Mutating a minibinder against an AraC family regulator

The target is an AraC family transcriptional regulator from Pseudomonadota, possibly a single domain of it.

Target sequence: MALRKFHEDPARAWSVAQLAREAALSRSGFFERFSRVMGVSPMTYLLTWRMALAKQWLCQDKMAVSEVAQRTGYGSSSTFTVAFTRHTGVSPARYGRTKTPVIAAG

Starting binder sequence: MSEEARKYLRDQRKELRFLKNTLESQLKEAKNEEQRAILRKILELIEQAEAVPPDDREEFNRLVVKVFRYNMEFLESVFNS

Backbone model:
Amino acid sequence: MALRKFHEDPARAWSVAQLAREAALSRSGFFERFSRVMGVSPMTYLLTWRMALAKQWLCQDKMAVSEVAQRTGYGSSSTFTVAFTRHTGVSPARYGRTKTPVIAAG
Amino acid sequence: MSEEARKYLRDQRKELRFLKNTLESQLKEAKNEEQRAILRKILELIEQAEAVPPDDREEFNRLVVKVFRYNMEFLESVFNS
Repeated sequence: MALRKFHEDPARAWSVAQLAREAALSRSGFFERFSRVMGVSPMTYLLTWRMALAKQWLCQDKMAVSEVAQRTGYGSSSTFTVAFTRHTGVSPARYGRTKTPVIAAG
Repeated sequence: MSEEARKYLRDQRKELRFLKNTLESQLKEAKNEEQRAILRKILELIEQAEAVPPDDREEFNRLVVKVFRYNMEFLESVFNS
């Protein structure tokens, strides 16, 4: 059960120390084991998870950027926008404006 | 689709391929049938995501979220064993 909270609460400000404690490991032991198994650091993995949820919420649910920022654990829309743009290369507002190919455009 | 969107999709698929390769290695080293079953399910989902047409971001994103959810089951098995 150690990592279940990690996935179920992406808004929480997780640290390697907190994740290690949930796994009953030292911080360095957790970092080494996680990185060996996954090939990326735990914090890179968390960032990627938050961004996957953000993309789903922006695109499928048409969720407002401010709500996505809150649900992914960013303190503001502008902080989230910087992080999302750095990660994806596209602003959340632009990403969420997916042009559905619609016949009515003709 | 814009040049930024095409670059993003290439980078995202490259990351997905990296994850696929990582989990294929983990499947070879898996310690029990529970871990192998979870890994096979994740790898199947990754293959489904790789087959999604580039203009269907909604389906691709949906599958990627599923991949992460199942991968956490794998990680829990690894850290609880």

All structures and effects on binding described here come from computation, and none is an experimental measurement.

Problem: What happens when the starting binder changes leucine 19 to lysine, arginine 69 to tyrosine, glutamate 76 to arginine and valine 78 to leucine?

Solution: Predicted affinity decreases sharply. Glu76 touches target Leu3 and hydrogen-bonds to the backbone of target Arg4, whereas Arg76 finds no lasting partner, perhaps because like charges repel. Tyr69 only grazes target Trp49, against which Arg69 rests.

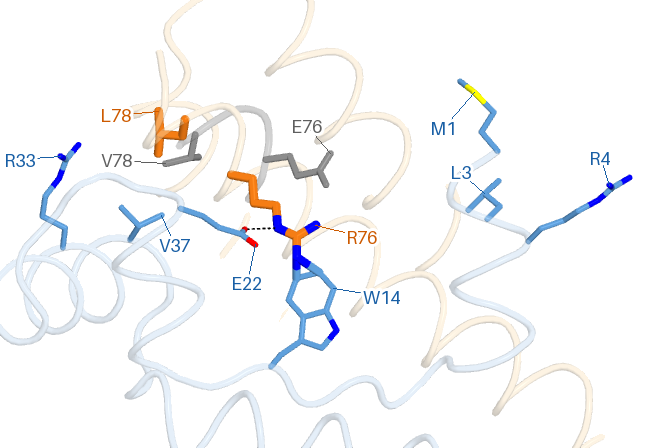
Glutamate 76 to arginine and valine 78 to leucine, with old side chains gray, new ones orange, and target residues including Leu3, Arg4 and Val37 blue. Dashes in these pictures mark polar contacts in a single prediction; some don't hold up in repeat predictions, and the text doesn't count them.

Problem: What about arginine 57 to serine, arginine 62 to tyrosine, phenylalanine 74 to asparagine and valine 78 to leucine?

Solution: This candidate ranks far lower. Ser57 loses the arginine's hydrogen bonds to target Tyr95 and Thr98, and Asn74 gives up the ring's contact with target Val37. The smaller side chains probably cannot reach.

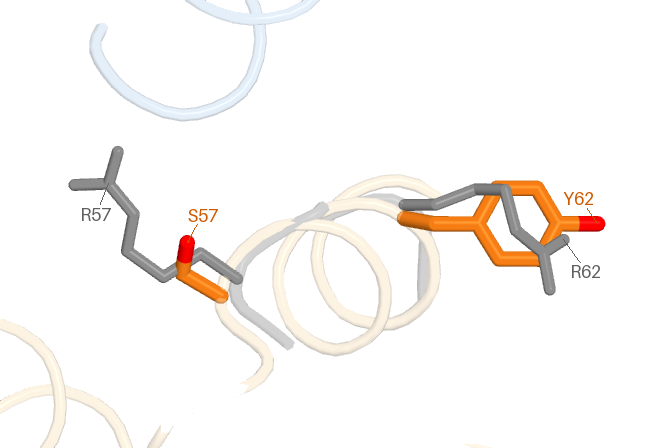
Arginine 57 to serine and arginine 62 to tyrosine, with the old binder overlaid on the new pose.

Problem: How do tyrosine 8 to histidine, glutamate 58 to isoleucine, valine 65 to isoleucine and phenylalanine 68 to methionine fare?

Solution: The predicted effect is positive, and this candidate becomes the parent sequence. His8 keeps the hydrogen bond to target Lys55 and adds another to the backbone of target His87. Ile58 trades a backbone hydrogen bond to target Gln60 for broader contact that includes Cys59. Ile65 stays against target Trp49 and Ala52, while flexible Met68 lies along target Tyr45, Thr48 and Trp49. The nonpolar surfaces may fit better, but the binder also shifts, and no single mutation can take the credit.

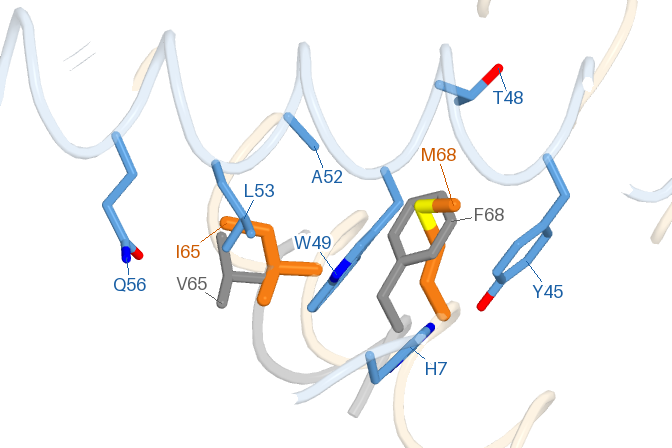
Phenylalanine 68 to methionine and valine 65 to isoleucine, near target Tyr45, Trp49 and Ala52.

Problem: What follows from histidine 8 to tyrosine, isoleucine 58 to glutamate, isoleucine 65 to valine and methionine 68 to histidine?

Solution: Predicted affinity decreases. Tyr8 loses the bond to target His87, and Glu58 loses contact with target Gln60. His68 hydrogen-bonds to target Tyr45 but leaves Thr48, so a polar ring may suit this patch less than methionine.

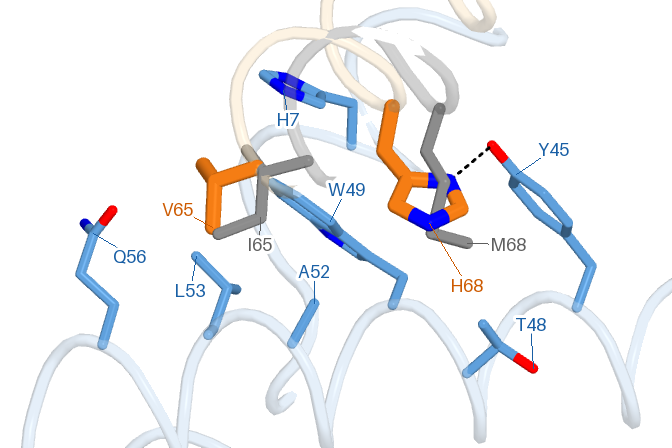
Methionine 68 to histidine and isoleucine 65 to valine, near target Tyr45, Thr48 and Trp49.

Problem: What is the effect of glutamate 4 to glycine, arginine 57 to proline and glutamate 76 to isoleucine?

Solution: The candidate ranks higher and is carried forward as the parent sequence. Ile76 gives up the glutamate's hydrogen bond and lies against target Met1 and Arg4. Binder Glu73 gains a salt bridge to that arginine, and binder Gln12 a hydrogen bond to target Lys55. These gains plausibly outweigh Pro57's reduced contact with target Tyr95. Position 4 remains peripheral.

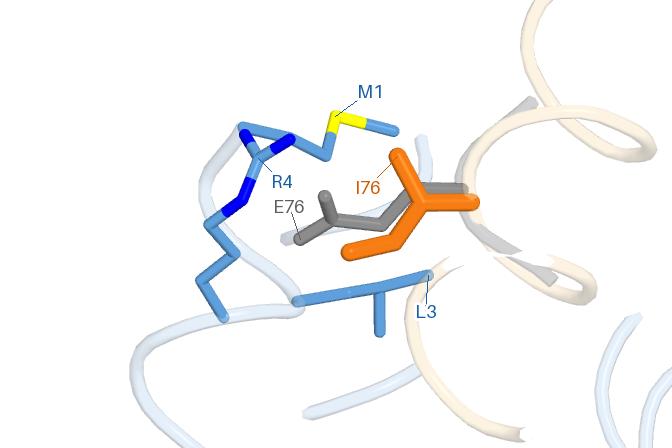
Glutamate 76 to isoleucine, beside target Met1, Leu3 and Arg4.

Problem: What comes of aspartate 56 to leucine, arginine 69 to tyrosine, leucine 75 to serine and phenylalanine 79 to leucine?

Solution: The predicted effect is strongly negative, and the binder cannot be placed reliably. In the parent sequence, Leu75 sits among target Leu3, Phe34, Val37 and Met38. Small, polar serine would probably leave that greasy patch unfilled.

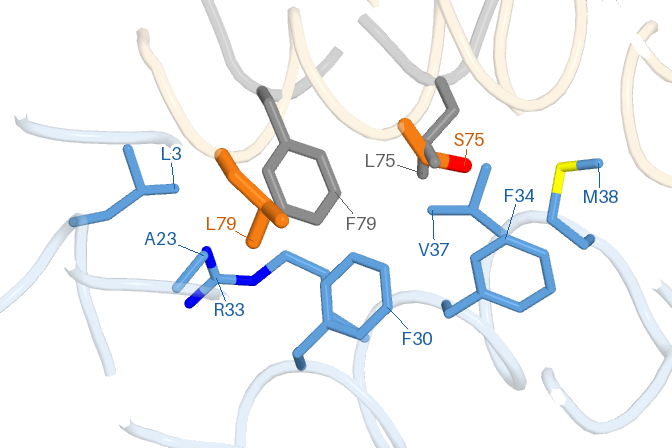
Phenylalanine 79 to leucine and leucine 75 to serine, with target Leu3, Phe34 and Met38.

Problem: How does the binder respond to aspartate 55 to glutamate, methionine 68 to arginine, glutamate 73 to lysine and isoleucine 76 to valine?

Solution: It ranks much lower. Lys73 reverses a charge and loses the salt bridge to target Arg4, while Val76 exchanges target Met1 and Arg4 for Leu3. Arg68 hydrogen-bonds to target Thr48, but its charge may be costly to bury.

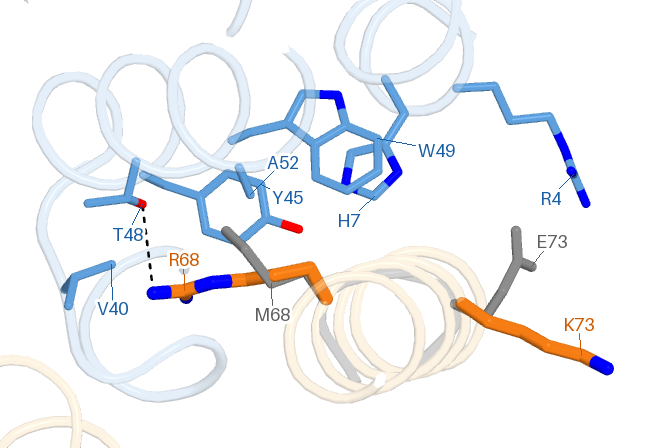
Methionine 68 to arginine and glutamate 73 to lysine, with target Arg4, Tyr45 and Thr48.

Problem: What about aspartate 55 to serine, isoleucine 58 to valine, glutamate 73 to leucine and serine 81 to threonine?

Solution: Predicted affinity decreases steeply. Leu73 touches target Leu3 but cannot form the salt bridge to Arg4, and shorter Val58 loses target Cys59. Added nonpolar contact at position 73 seems a poor substitute for the charge pair.

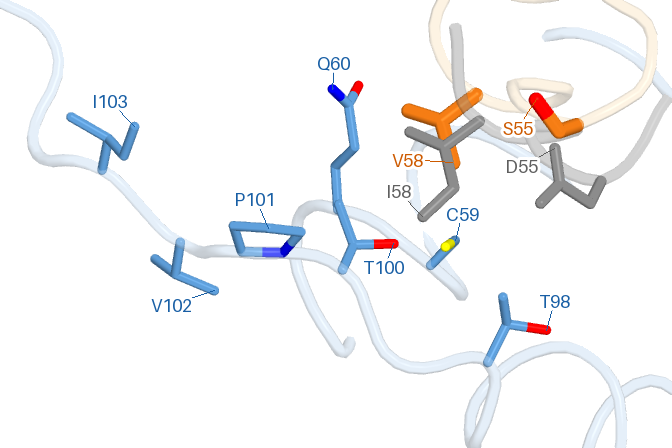
Isoleucine 58 to valine and aspartate 55 to serine, with target Cys59, Gln60 and Pro101.

Problem: Where do methionine 68 to aspartate, arginine 69 to methionine, methionine 72 to leucine and phenylalanine 79 to isoleucine lead?

Solution: The candidate ranks far lower, with no dependable model of the complex. A likely contributor is Asp68, which puts a short, charged side chain where methionine covers target Tyr45 and Trp49.

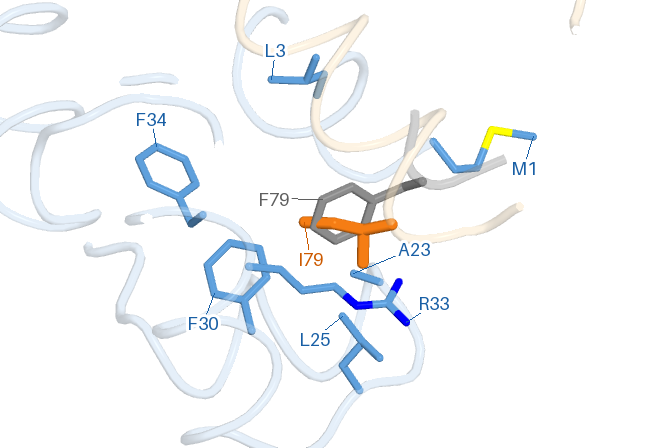
Phenylalanine 79 to isoleucine, with target Leu3, Phe30 and Arg33.

Problem: What results from arginine 69 to lysine, methionine 72 to phenylalanine, leucine 75 to glutamate and asparagine 80 to arginine?

Solution: There is a large decrease in predicted affinity. Glu75 loses the leucine's contacts with target Leu3 and Phe34, and Lys69 no longer reaches target His7. Phe72 keeps the methionine's partners and adds target Phe34, so suspicion falls mainly on the charge in the hydrophobic patch.

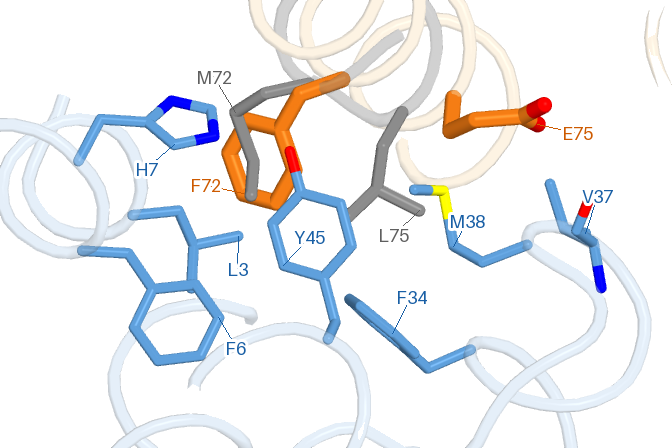
Methionine 72 to phenylalanine and leucine 75 to glutamate, with target Phe6, Phe34 and Met38.

Problem: How do histidine 8 to serine, glutamine 12 to histidine, arginine 62 to glutamine and methionine 72 to isoleucine compare with the parent sequence?

Solution: Their predicted effect is negative. Ser8 and His12 hydrogen-bond to target His87, but neither retains its predecessor's bond to target Lys55. Branched Ile72 also swaps target Phe6 for Leu3. Either loss could matter.

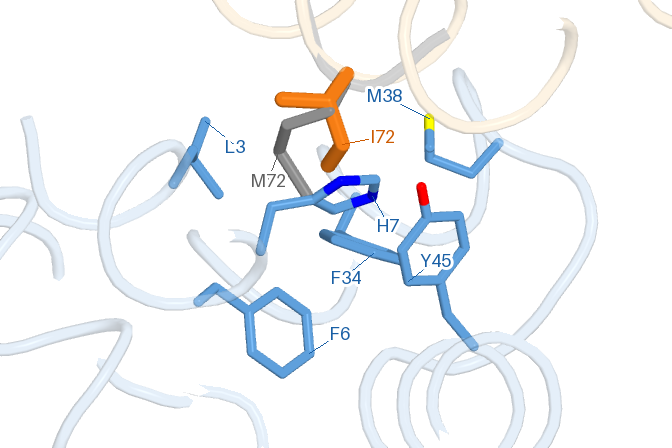
Methionine 72 to isoleucine, with target Leu3, Phe6 and His7.

Problem: What happens with methionine 68 to glutamate, glutamate 73 to proline, isoleucine 76 to threonine and valine 78 to aspartate?

Solution: Predicted affinity decreases greatly, and the binder's placement is uncertain. Proline cannot supply the salt bridge to target Arg4 and may disrupt the binder's third helix. The other mutations make its nonpolar face more polar.

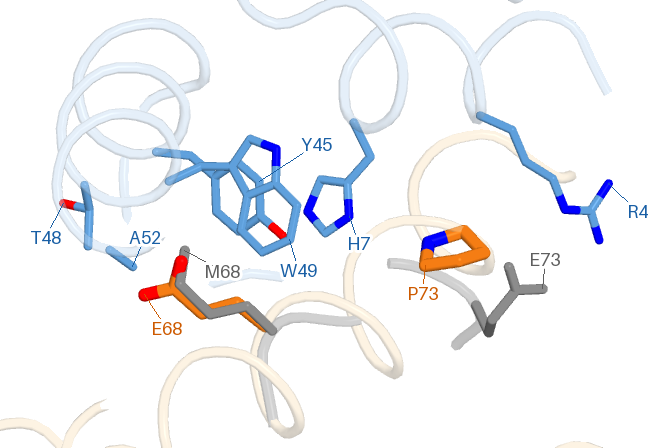
Methionine 68 to glutamate and glutamate 73 to proline, overlaid on the earlier pose, with target Arg4, Tyr45 and Trp49.

Problem: What do glutamine 12 to glutamate, valine 64 to leucine and phenylalanine 79 to leucine do?

Solution: Predicted affinity is essentially unchanged, and the parent sequence stays. Glu12 turns the hydrogen bond with target Lys55 into a salt bridge, and position 64 remains off the interface. Leu79 keeps target Arg33 but loses Leu3, Ala23, Leu25 and Phe30. Either the changes cancel or the ring's contacts contribute little.

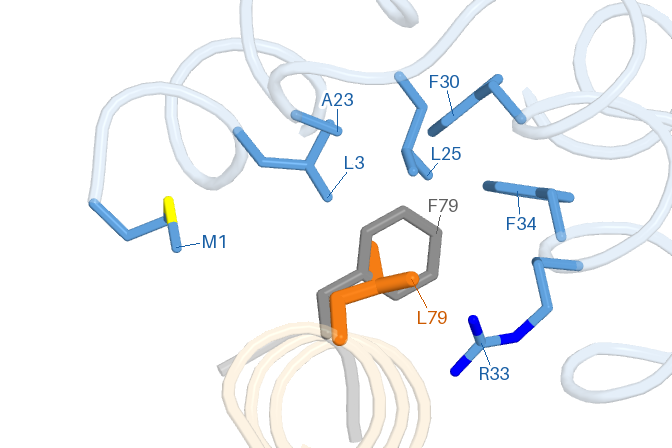
Phenylalanine 79 to leucine, with target Leu25, Phe30 and Arg33.

Problem: What about histidine 8 to serine, isoleucine 58 to glutamate and isoleucine 65 to valine?

Solution: This candidate ranks lower. Ser8 loses target Lys55, Glu58 loses target Gln60, and Val65 loses target Trp49. The binder shifts and its distant Glu73 salt bridge breaks, suggesting that these positions help seat the whole interface.

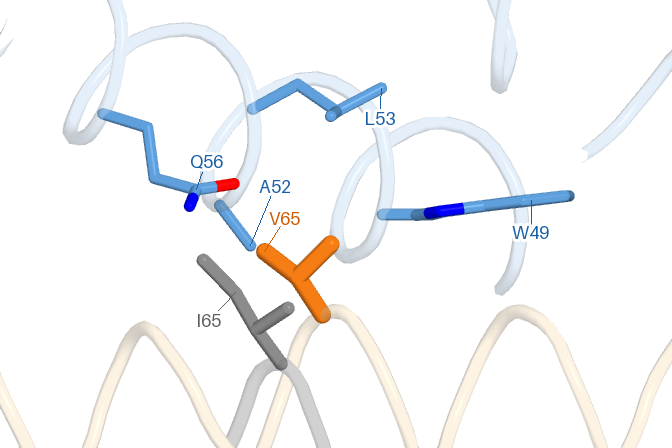
Isoleucine 65 to valine, with target Trp49, Ala52, Leu53 and Gln56.

Problem: How do serine 2 to alanine, alanine 5 to methionine, histidine 8 to valine and phenylalanine 79 to tyrosine fare?

Solution: The predicted effect is negative. Met5 gains contact with target Val90 and Tyr95, and Tyr79 keeps the phenylalanine's neighbors. The likelier cost is Val8, which lacks the histidine's hydrogen bonds to target Lys55 and His87.

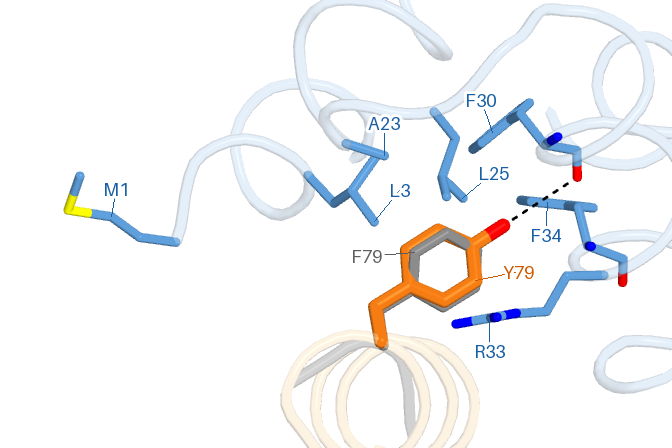
Phenylalanine 79 to tyrosine, with target Ala23, Phe30 and Arg33.

Problem: What follows from methionine 68 to phenylalanine, valine 78 to alanine and asparagine 80 to threonine?

Solution: Predicted affinity decreases. Phe68 retains the methionine's partners, but the binder moves, separating Ile65 from target Trp49 and Met72 from target His7. The rigid ring may cause that shift, though Ala78 also draws away from target Arg33.

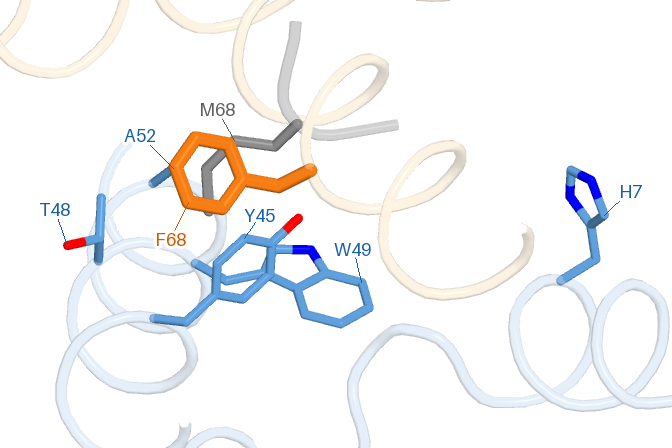
Methionine 68 to phenylalanine, with target Tyr45, Thr48 and Trp49.

Problem: What is the effect of glycine 4 to proline, arginine 17 to glutamate, aspartate 55 to glutamate and phenylalanine 79 to leucine?

Solution: The candidate ranks about level with the parent sequence, which is retained. Positions 4, 17 and 55 have little or no target contact before or after. Leu79 again keeps only target Arg33, supporting the inference that the ring is dispensable.

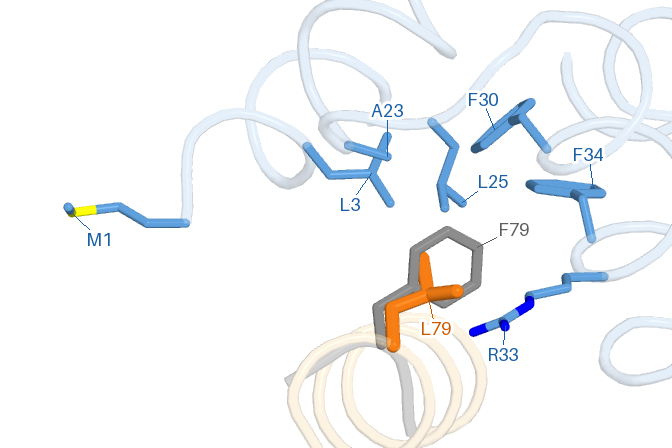
Phenylalanine 79 to leucine, with target Leu3, Phe30 and Arg33.

The best design overall ranks far higher than the start and has a confidently predicted interface. It carries glutamate 4 to glycine, tyrosine 8 to histidine, arginine 57 to proline, glutamate 58 to isoleucine, valine 65 to isoleucine, phenylalanine 68 to methionine and glutamate 76 to isoleucine.

Final binder sequence: MSEGARKHLRDQRKELRFLKNTLESQLKEAKNEEQRAILRKILELIEQAEAVPPDDPIEFNRLVIKVMRYNMEFLISVFNS

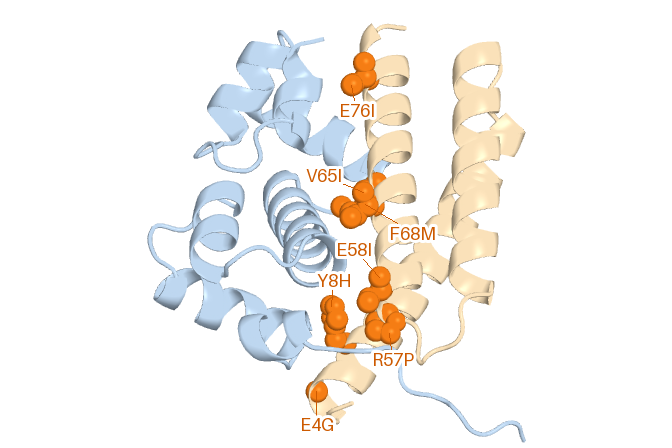
The final complex, with the target pale blue, the binder pale orange and side chains that differ from the start as orange spheres.

The predictions favor a largely nonpolar face on the binder's third helix, although each preference is inferred from grouped mutations. Ile58 meets target Cys59 and Gln60, Ile65 meets target Trp49, and flexible Met68 and Met72 lie against target Tyr45. Leu75 covers the patch around target Phe34, and Ile76 rests by target Met1. Around this face, the favored polar links run from Glu73 to target Arg4, from His8 to target Lys55 and His87, and from glutamine or glutamate at position 12 to target Lys55. Binder position 79 appears to accept phenylalanine or leucine. The predictions disfavor charged side chains at binder position 68, polar ones at 75, loss of the acid at 73, and small replacements for His8.